# Side-chain swaps in a nanobody against a LAMTOR2 homolog

Target, the Ragulator complex protein LAMTOR2 homolog from Gamasina: MAMLRSQALVKVLTQANTGGIQSTLLLNSDGVLLAYAGYGEHEAKTTAALVSSVWNLHEQEGKGGLHDDKVRQVIIELEEGCVLIMPVARLLLCLCARSNMDTGLIRAKAHALAMHLEGPLLKIGTS

Starting nanobody (VHH): QVQLQESGGGLVQPGGSLRLSCAASGTDFEILVLGWYRQAPGKERELVASITKQGKTKYAESVEGRFTISRDNVKNTLYLQMNSLKPEDTAMYYCRDMLTDSWGQGTQVTVSS

The predicted pose of the binder on its target:
Amino acid sequence: MAMLRSQALVKVLTQANTGGIQSTLLLNSDGVLLAYAGYGEHEAKTTAALVSSVWNLHEQEGKGGLHDDKVRQVIIELEEGCVLIMPVARLLLCLCARSNMDTGLIRAKAHALAMHLEGPLLKIGTS
Amino acid sequence: QVQLQESGGGLVQPGGSLRLSCAASGTDFEILVLGWYRQAPGKERELVASITKQGKTKYAESVEGRFTISRDNVKNTLYLQMNSLKPEDTAMYYCRDMLTDSWGQGTQVTVSS
């Protein structure tokens, strides 16, 4: 059995789309979607491009700082809601939430999802 | 909706042991990440331990080495083995499906001499 297929990833991402999470995306650092659930294709691709650009800028700033700590996650506040971005394996996990959702809840769900996905996603990268 | 029911709480002396259980039901899909939380009187609810379907675990520093989280994926049941209990472990313990944000009603653990 393949380690992860796009359909299997979509099922996992869909499970997380509760409690104010409207969409969940998994993408590489270039903004190429591996899987998404919630949004339609156009909005998912637009979001992925924004997410990858923001993440790459924050990683560059982190490398140039006095502390050489990796960026652990980024939250973008938007008029219509917010977007959390965090790394998992060599990919980016993105959770898109409606307005007024508690960022602590978004972070907790993102960490739980990343905890589940890390092992399977690392296996994809080994061959 | 996922339904979660905790059991196994009770009164125990310091140094004693308890095993908590959480039965999960009411879902058509696999429960991917389960966790135990606790809330002591006057304090915020805190994560005690979590476990993925694949068996990856995480523990709060205060319980590491004393508590062991496990799950039975066939019975869809989550467990917490609590050893070397201390009075500061006294709290209401909650089971949570960490992806769907479903909570159980809790089971009381009291450690008192």
């Amino acid at each position: 059995m393949a380690m992860l297929r796009s359909q299997a990833l979509v099922k996992v991402l869909t499970q997380a789309n509760t409690g104010g999470i409207q969409s969940t995306l998994l993408l590489n650092s270039d903004g190429v979607l591996l899987a998404y659930a919630g949004y339609g294709e156009h909005e998912a691709k637009t979001t992925a491009a924004l997410v990858s650009s923001v993440w790459n800028l924050h990683e560059q700033e982190g490398k140039g700082g006095l502390h050489d700590d990796k960026v652990r996650q980024v939250i973008i506040e938007l008029e219509e809601g917010c977007v959390l971005i965090m790394p998992v394996a060599r990919l980016l996990l993105c959770l898109c939430a409606r307005s007024n959702m508690d960022t602590g809840l978004i972070r907790a769900k993102a960490h739980a999802l990343a905890m589940h996905l890390e092992g399977p996603l690392l296996k994809i990268g080994t061959s | 909706q996922v339904q979660l029911q905790e059991s196994g709480g009770g009164l125990v002396q310091p140094g004693g042991s308890l095993r908590l259980s959480c039965a999960a039901s009411g879902t058509d899909f696999e429960i991917l990440v389960l966790g135990w939380y606790r809330q002591a009187p006057g304090k915020e609810r805190e994560l005690v331990a979590s476990i993925t379907k694949q068996g990856k675990t995480k523990y709060a520093e205060s319980v590491e080495g004393r508590f062991t989280i496990s799950r039975d994926n066939v019975k869809n049941t989550l467990y917490l083995q609590m050893n070397s209990l201390k009075p500061e472990d006294t709290a209401m313990y909650y089971c949570r499906d960490m992806l769907t944000d479903s909570w159980g009603q809790g089971t009381q653990v009291t450690v008192s001499s």

The site is a mostly helical surface formed by two stretches of the target, around Gln15 and His116. Numbering is sequential along each chain and follows no antibody scheme.

In the starting nanobody's first binding loop, CDR1, Phe29 and Glu30 meet target Gln15, Leu32 lies against target Val12, Gln15 and His116, and Val33 touches target Ala112. In CDR2, Thr52 and Lys56 rest on target Met115, Gln54 hydrogen-bonds to target His116, and Lys56 forms a salt bridge with target Glu118. In CDR3, Leu99 covers target Ala112 and Leu113, while its backbone and Asp101 engage target Lys109.

Every structure and binding outcome here is computed, and none comes from measurement. Each mutant is compared with the working design, the best sequence up to that point.

## T52I

T52I in CDR2 is disfavored by the calculation. Binder Thr52 rests on target Met115, and with isoleucine the model finds no reliable placement for the nanobody. A more hydrophobic group might seem to suit methionine, so the loss of the hydroxyl or the added bulk may be the problem.

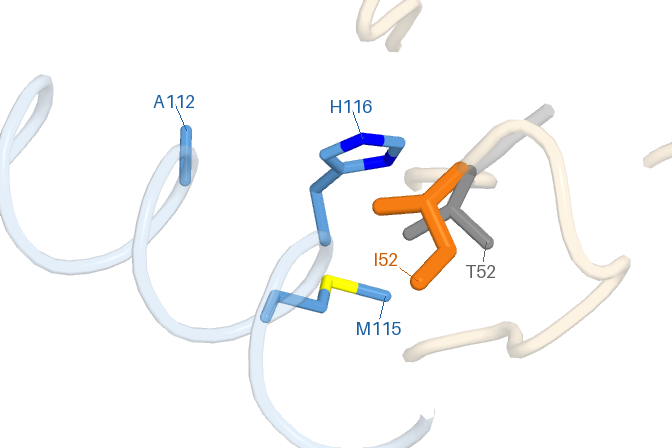
T52I overlaid on the earlier pose, with the old side chain gray, the new one orange, and target Ala112, Met115 and His116 blue. Each close-up shows one of several predicted models, with close polar atoms joined by dashes; the text goes by what most predictions agree on, which may be fewer bonds.

## E30R

The CDR1 swap E30R ranks worse. Binder Glu30 hydrogen-bonds to target Gln15 through its backbone, which arginine could also do in principle, yet the mutant's docking is uncertain. The charge reversal may affect the loop indirectly, but the contacts do not show how.

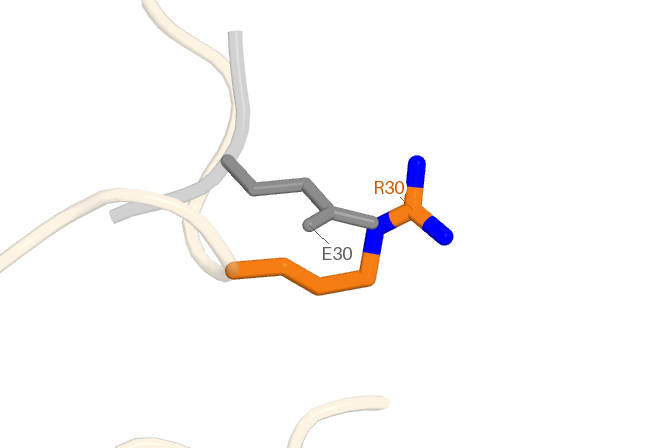
E30R overlaid on the earlier pose, with no target residue near enough to draw.

## F29H

With F29H in CDR1, the modelled interface improves, and this mutant becomes the working design. Binder Phe29 lies against target Gln15, whereas histidine only grazes it. A smaller, more polar ring may suit this polar neighbor, though the reduced contact does not itself explain the gain.

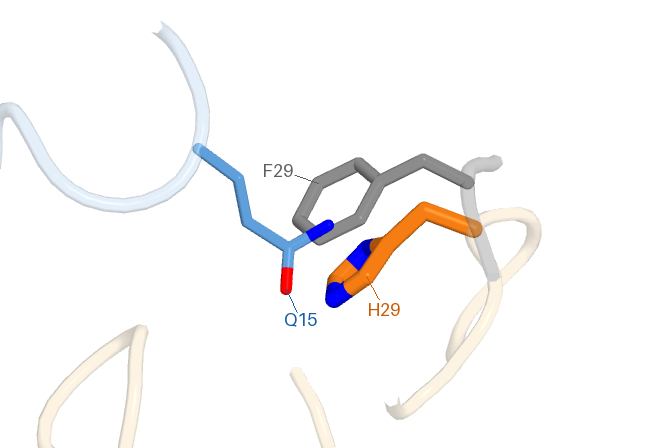
F29H beside target Gln15.

## H29F, V33Y and K53L

Restoring phenylalanine with H29F, together with V33Y in CDR1 and K53L in CDR2, is predicted to strengthen binding. All three swaps are carried forward.

Binder Tyr33 keeps valine's contact with target Ala112 and also reaches His116. Where binder Lys53 had no consistent partner, leucine lies against target His116 and Pro120 and makes a backbone hydrogen bond to His116. An aromatic ring and an uncharged, branched chain are plausible partners for these target rings. The restored binder Phe29 makes no lasting contact.

The nanobody also shifts. Its Asp28 gains a salt bridge with target Lys11, and its Ile31 settles against target Lys11 and Val12. Binder Leu32 leaves target Val12 and His116, and binder Thr52 leaves target Met115. With so much changing together, no single swap can take the credit.

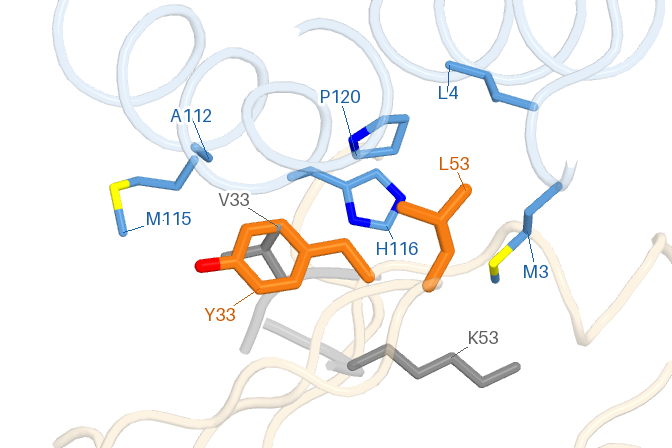
V33Y and K53L near target Ala112, Met115, His116 and Pro120.

## L99Y

L99Y in CDR3 makes the nanobody far less likely to bind, by the model. Binder Leu99 covers target Ala112 and Leu113 and hydrogen-bonds through its backbone to target Lys109. Tyrosine yields no dependable complex, perhaps because its long, rigid ring and hydroxyl fit this hydrophobic patch poorly.

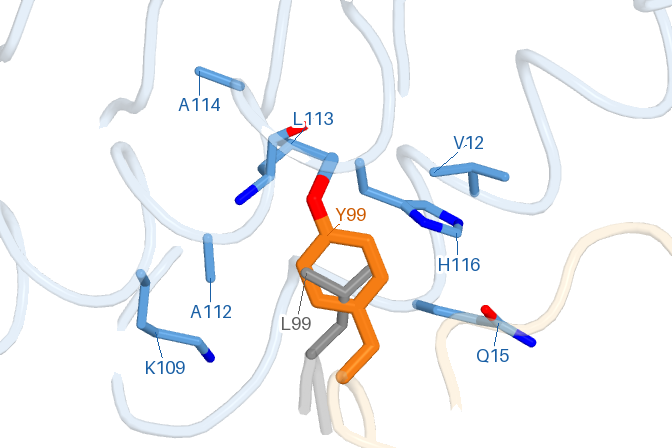
L99Y among target residues including Lys109, Ala112 and Leu113.

## Q54K, D97K and L99S

The combination of Q54K in CDR2 with D97K and L99S in CDR3 ranks far worse. In the working design, binder Gln54 lies on target Gly119 and Pro120, binder Asp97 skims target Gln15, and binder Leu99 covers its hydrophobic patch. The mutant cannot be placed with confidence. Serine removes much nonpolar surface, and the added positive charge may be unwelcome at a site bearing several lysines, but these effects cannot be separated.

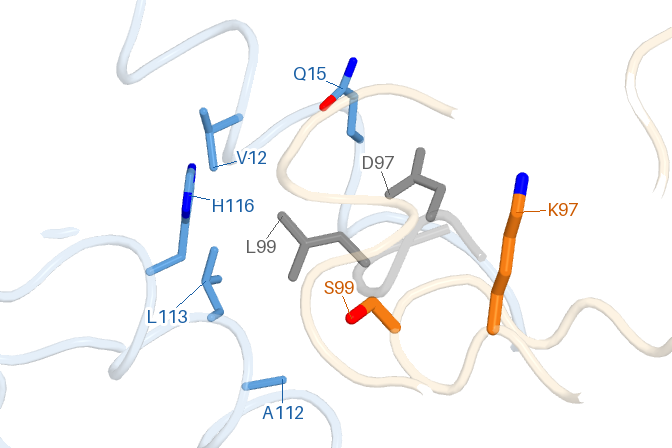
L99S and D97K near target Val12, Gln15, Ala112, Leu113 and His116.

## L53G

The calculation strongly disfavors L53G. Glycine removes the CDR2 side chain that lies against target His116 and Pro120, and no convincing binding mode remains. Lost packing and a more flexible loop could both contribute, the latter by unsettling the backbone hydrogen bond to target His116.

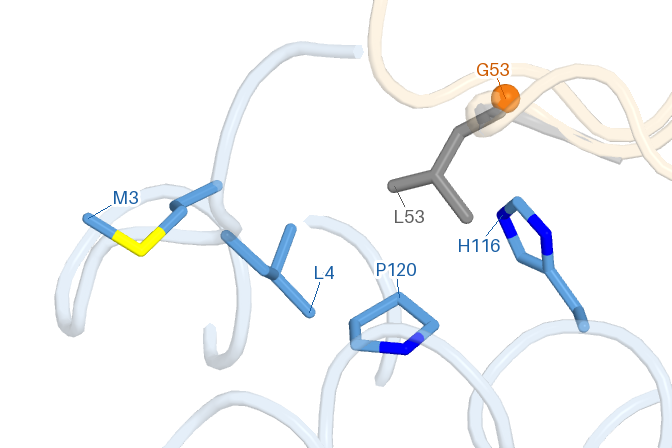
L53G with target Met3, Leu4, His116 and Pro120.

## L53N

L53N is predicted to weaken binding greatly. Asparagine is close to leucine in size, yet the model no longer settles on a pose. This suggests that the surface of target His116 and Pro120 needs nonpolar character as well as bulk. Binder Leu53 stays.

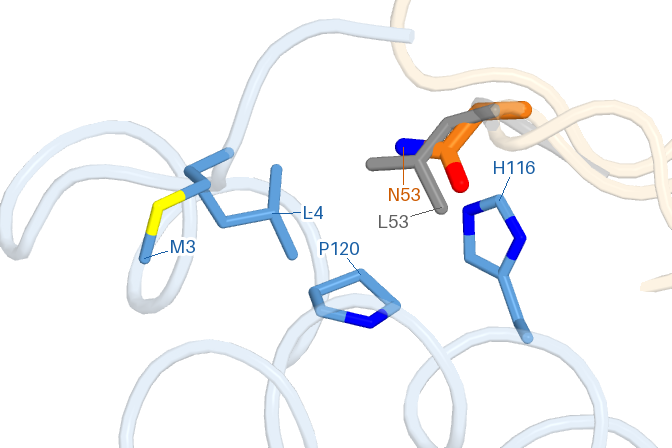
L53N with target Met3, Leu4, His116 and Pro120.

## T27H, E30Q and I31N

With T27H, E30Q and I31N together in CDR1, the modelled interface deteriorates sharply. Binder position 27 still just brushes target Gln15, and position 30 loses a faint contact with target Arg5. Binder Asn31 retains isoleucine's contact with target Val12 and the backbone hydrogen bond to target His116, but leaves target Lys11. Binder Leu53 also comes away from target Pro120. Replacing a hydrophobic contact residue with an amide is a plausible cause, although I31N is not tested alone.

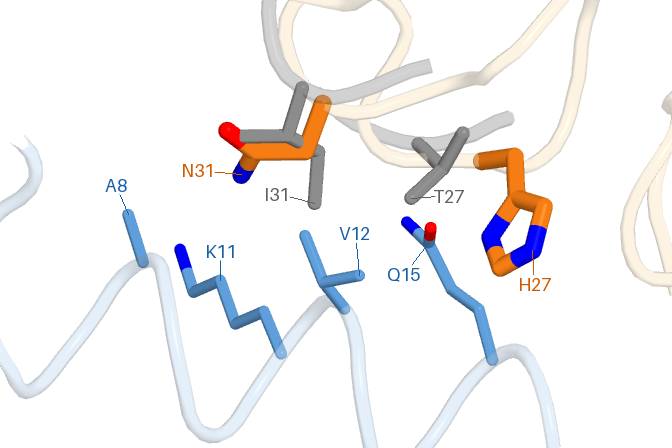
I31N and T27H near target Ala8, Lys11, Val12 and Gln15.

## T27D

T27D leaves the ranking essentially unchanged and is not kept. Binder Thr27 only grazes target Gln15, and aspartate has no steady partner. This CDR1 position appears too peripheral for the added charge to matter much.

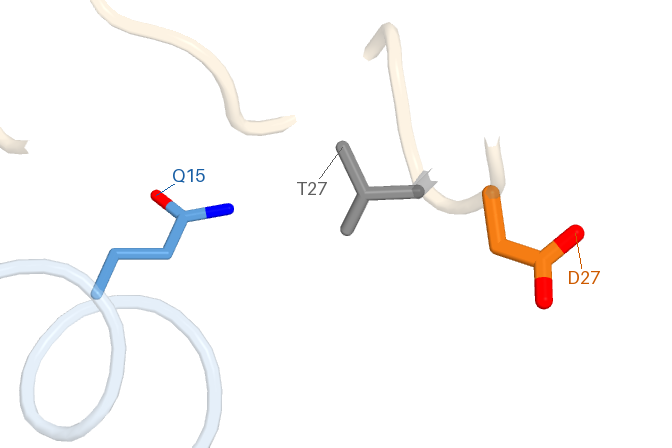
T27D beside target Gln15.

## T52S

The T52S mutant is less likely to bind, by the model. Since the shift in pose, binder Thr52 rests on target His116, and serine does too. The contacts therefore do not explain the loss, though threonine's methyl group may refine the fit or steady CDR2.

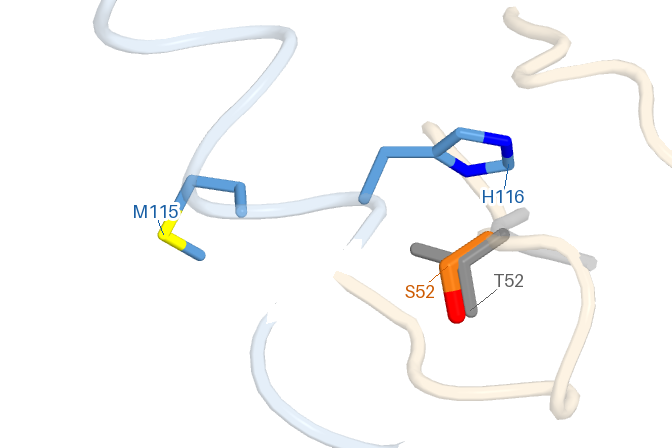
T52S near target Met115 and His116.

## Y33L, L34M and L53K

Y33L and L34M in CDR1, combined with L53K in CDR2, are heavily disfavored by the calculation. Binder Tyr33 and Leu53 both press against target His116, while binder Leu34 has no regular target contact. The mutant has no well-defined pose. Replacing both of those packing partners is a likely reason, but an effect of methionine on the nanobody's own structure cannot be excluded.

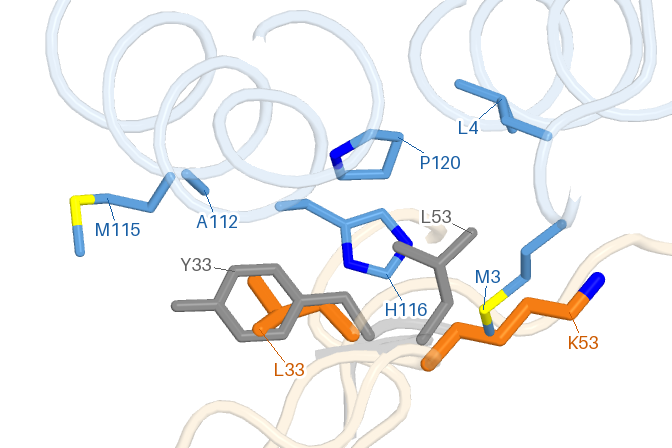
Y33L and L53K overlaid on the earlier pose, near target Ala112, Met115, His116 and Pro120.

## T27N

Predicted binding stays about level with T27N, so threonine remains. Asparagine gives up the light touch on target Gln15, and elsewhere the salt bridge from binder Lys56 to target Glu118 disappears. The unchanged outcome suggests that neither contact is decisive.

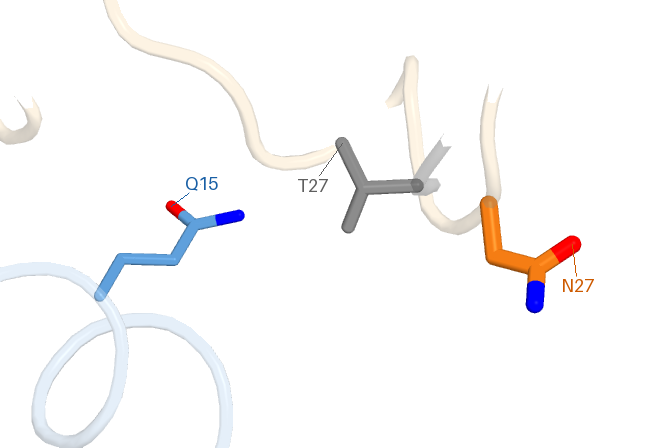
T27N beside target Gln15.

## T52V, L53M and L99M

The mutant carrying T52V, L53M and L99M ranks worse. Binder Val52 still meets target His116, and binder Met99 preserves leucine's contacts with target Lys109, Ala112 and Leu113. Binder Met53 keeps target His116 and Pro120 and extends to Leu4 and Val12, but loses the backbone hydrogen bond to His116.

These nonpolar replacements preserve a docked complex, yet touching more residues does not make it better. The missing hydrogen bond, methionine's flexibility or the loss of threonine's hydroxyl could each carry a cost.

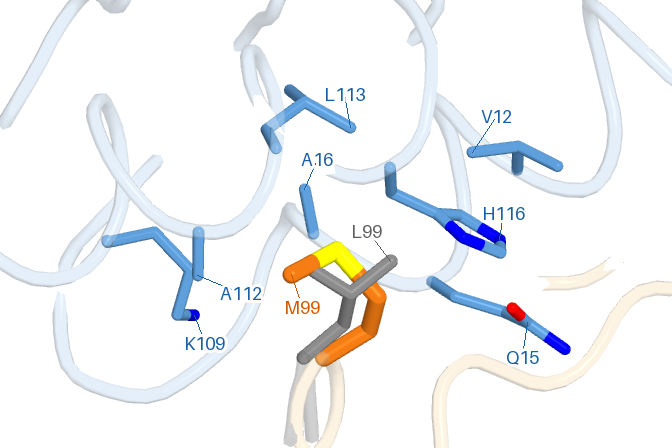
L99M among target residues including Lys109, Ala112 and Leu113.

## L99H

L99H is predicted to weaken binding severely. With histidine in place of the leucine that covers target Ala112 and Leu113, the nanobody's position becomes uncertain. As with tyrosine, a flat ring bearing polar atoms seems a poor match for these aliphatic side chains.

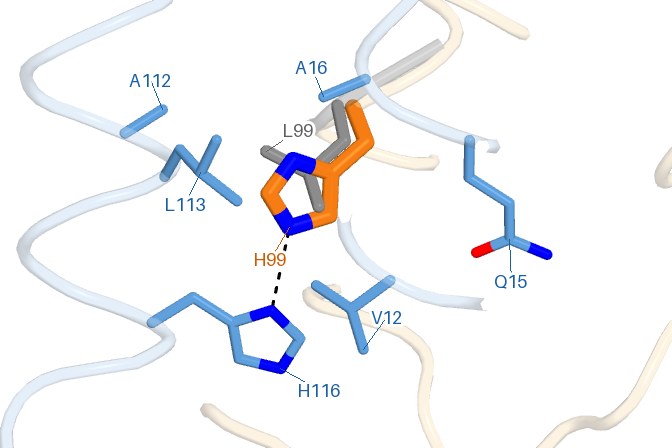
L99H among target residues including Gln15, Ala112 and Leu113.

## T100S

The CDR3 swap T100S is favored by the calculation and enters the working design. Binder Thr100 sits against target Gln15 and Thr18, which serine only brushes. Meanwhile, binder Leu99 gains contact with target Gln15, and binder Asp101 recovers the salt bridge to target Lys109 seen in the starting complex. Removing a methyl group may give the neighboring residues room to seat better.

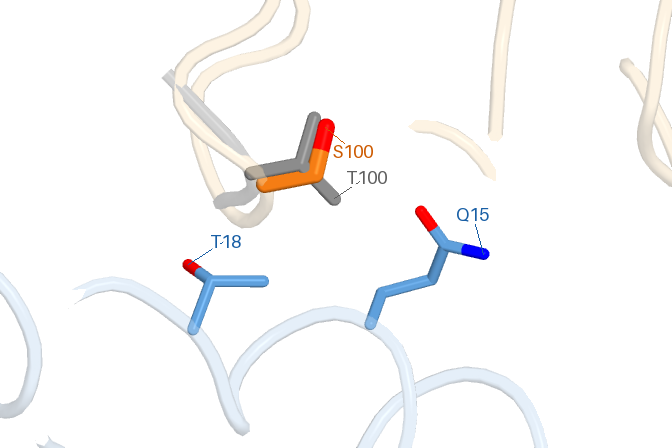
T100S beside target Gln15 and Thr18.

## T52F, L99R and S100T

Under T52F, L99R and the reversion S100T, the modelled interface deteriorates badly. No trustworthy pose emerges. Phenylalanine adds bulk where binder Thr52 meets target His116, arginine brings charge to the hydrophobic patch beside target Lys109, and threonine undoes the preceding gain. Each could contribute, and their shares are unknown.

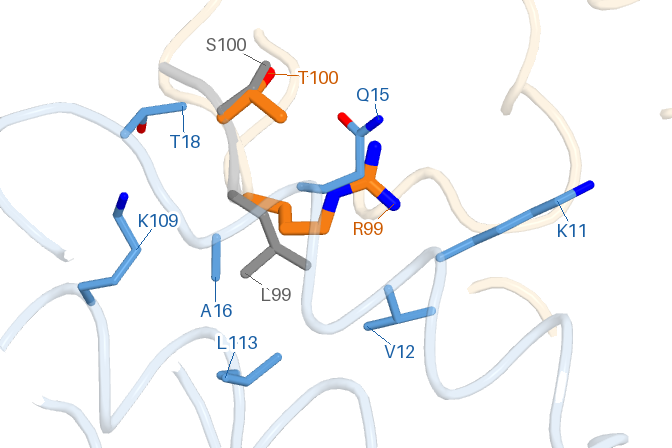
L99R and S100T overlaid on the earlier pose, near target Gln15, Thr18, Lys109 and Leu113.

## L53N with Ser100 in place

Applied to the working design that now carries Ser100, L53N again ranks far worse. Binder Asn53 still touches target His116, but loses both the backbone hydrogen bond to it and the contact with target Pro120. Leucine's packing may be what holds the backbone in position for that bond.

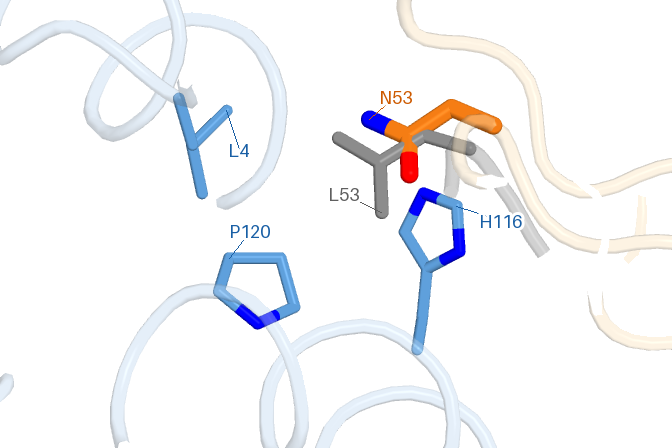
L53N with target Leu4, His116 and Pro120.

## The resulting design

The best design overall is the T100S mutant, which differs from the start by V33Y, K53L and T100S. It ranks far better than the starting nanobody, and its interface is predicted with confidence.

Final sequence: QVQLQESGGGLVQPGGSLRLSCAASGTDFEILYLGWYRQAPGKERELVASITLQGKTKYAESVEGRFTISRDNVKNTLYLQMNSLKPEDTAMYYCRDMLSDSWGQGTQVTVSS

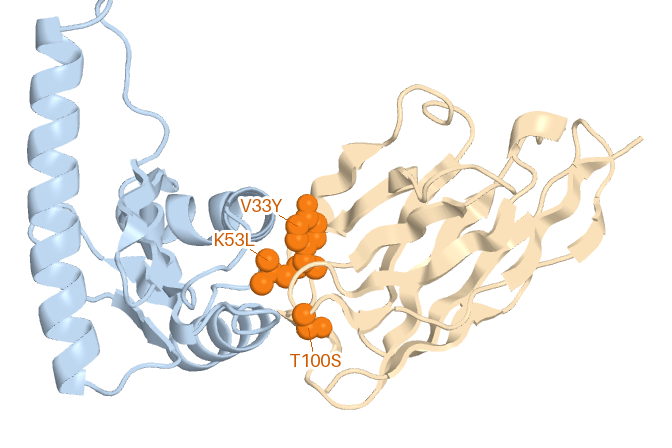
The whole final complex, with the target pale blue, the binder pale orange, and the side chains changed by V33Y, K53L and T100S as orange spheres.

## What this target wants from a binder

The predictions favor a binder that surrounds target His116. Binder Tyr33, Thr52 and Leu53 lie against it, and the backbones of binder Ile31 and Leu53 hydrogen-bond to it. Leucine is preferred at position 53, where it also covers target Pro120, and threonine fares better at 52 than serine or, in the starting design, isoleucine. An aromatic residue at 33, reaching target Ala112 and Met115, and a hydrophobic one at 31, against target Lys11 and Val12, also look useful, although that evidence comes from combined swaps.

The other apparent anchor is binder Leu99 on target Ala112 and Leu113, best accompanied by a small serine at 100. Around these anchors, binder Gln54 rests on target Gly119 and Pro120, and binder Asp28, Lys56 and Asp101 pair with target Lys11, Glu118 and Lys109, respectively. The Lys56 bridge seems dispensable, and binder position 27 tolerates aspartate or asparagine.

By the model, the changes most clearly to avoid are glycine or asparagine at binder position 53 and polar rings at 99. Mutants that include a charged residue at either position also fare very poorly. At both, the predictions favor the branched, nonpolar side chain of leucine.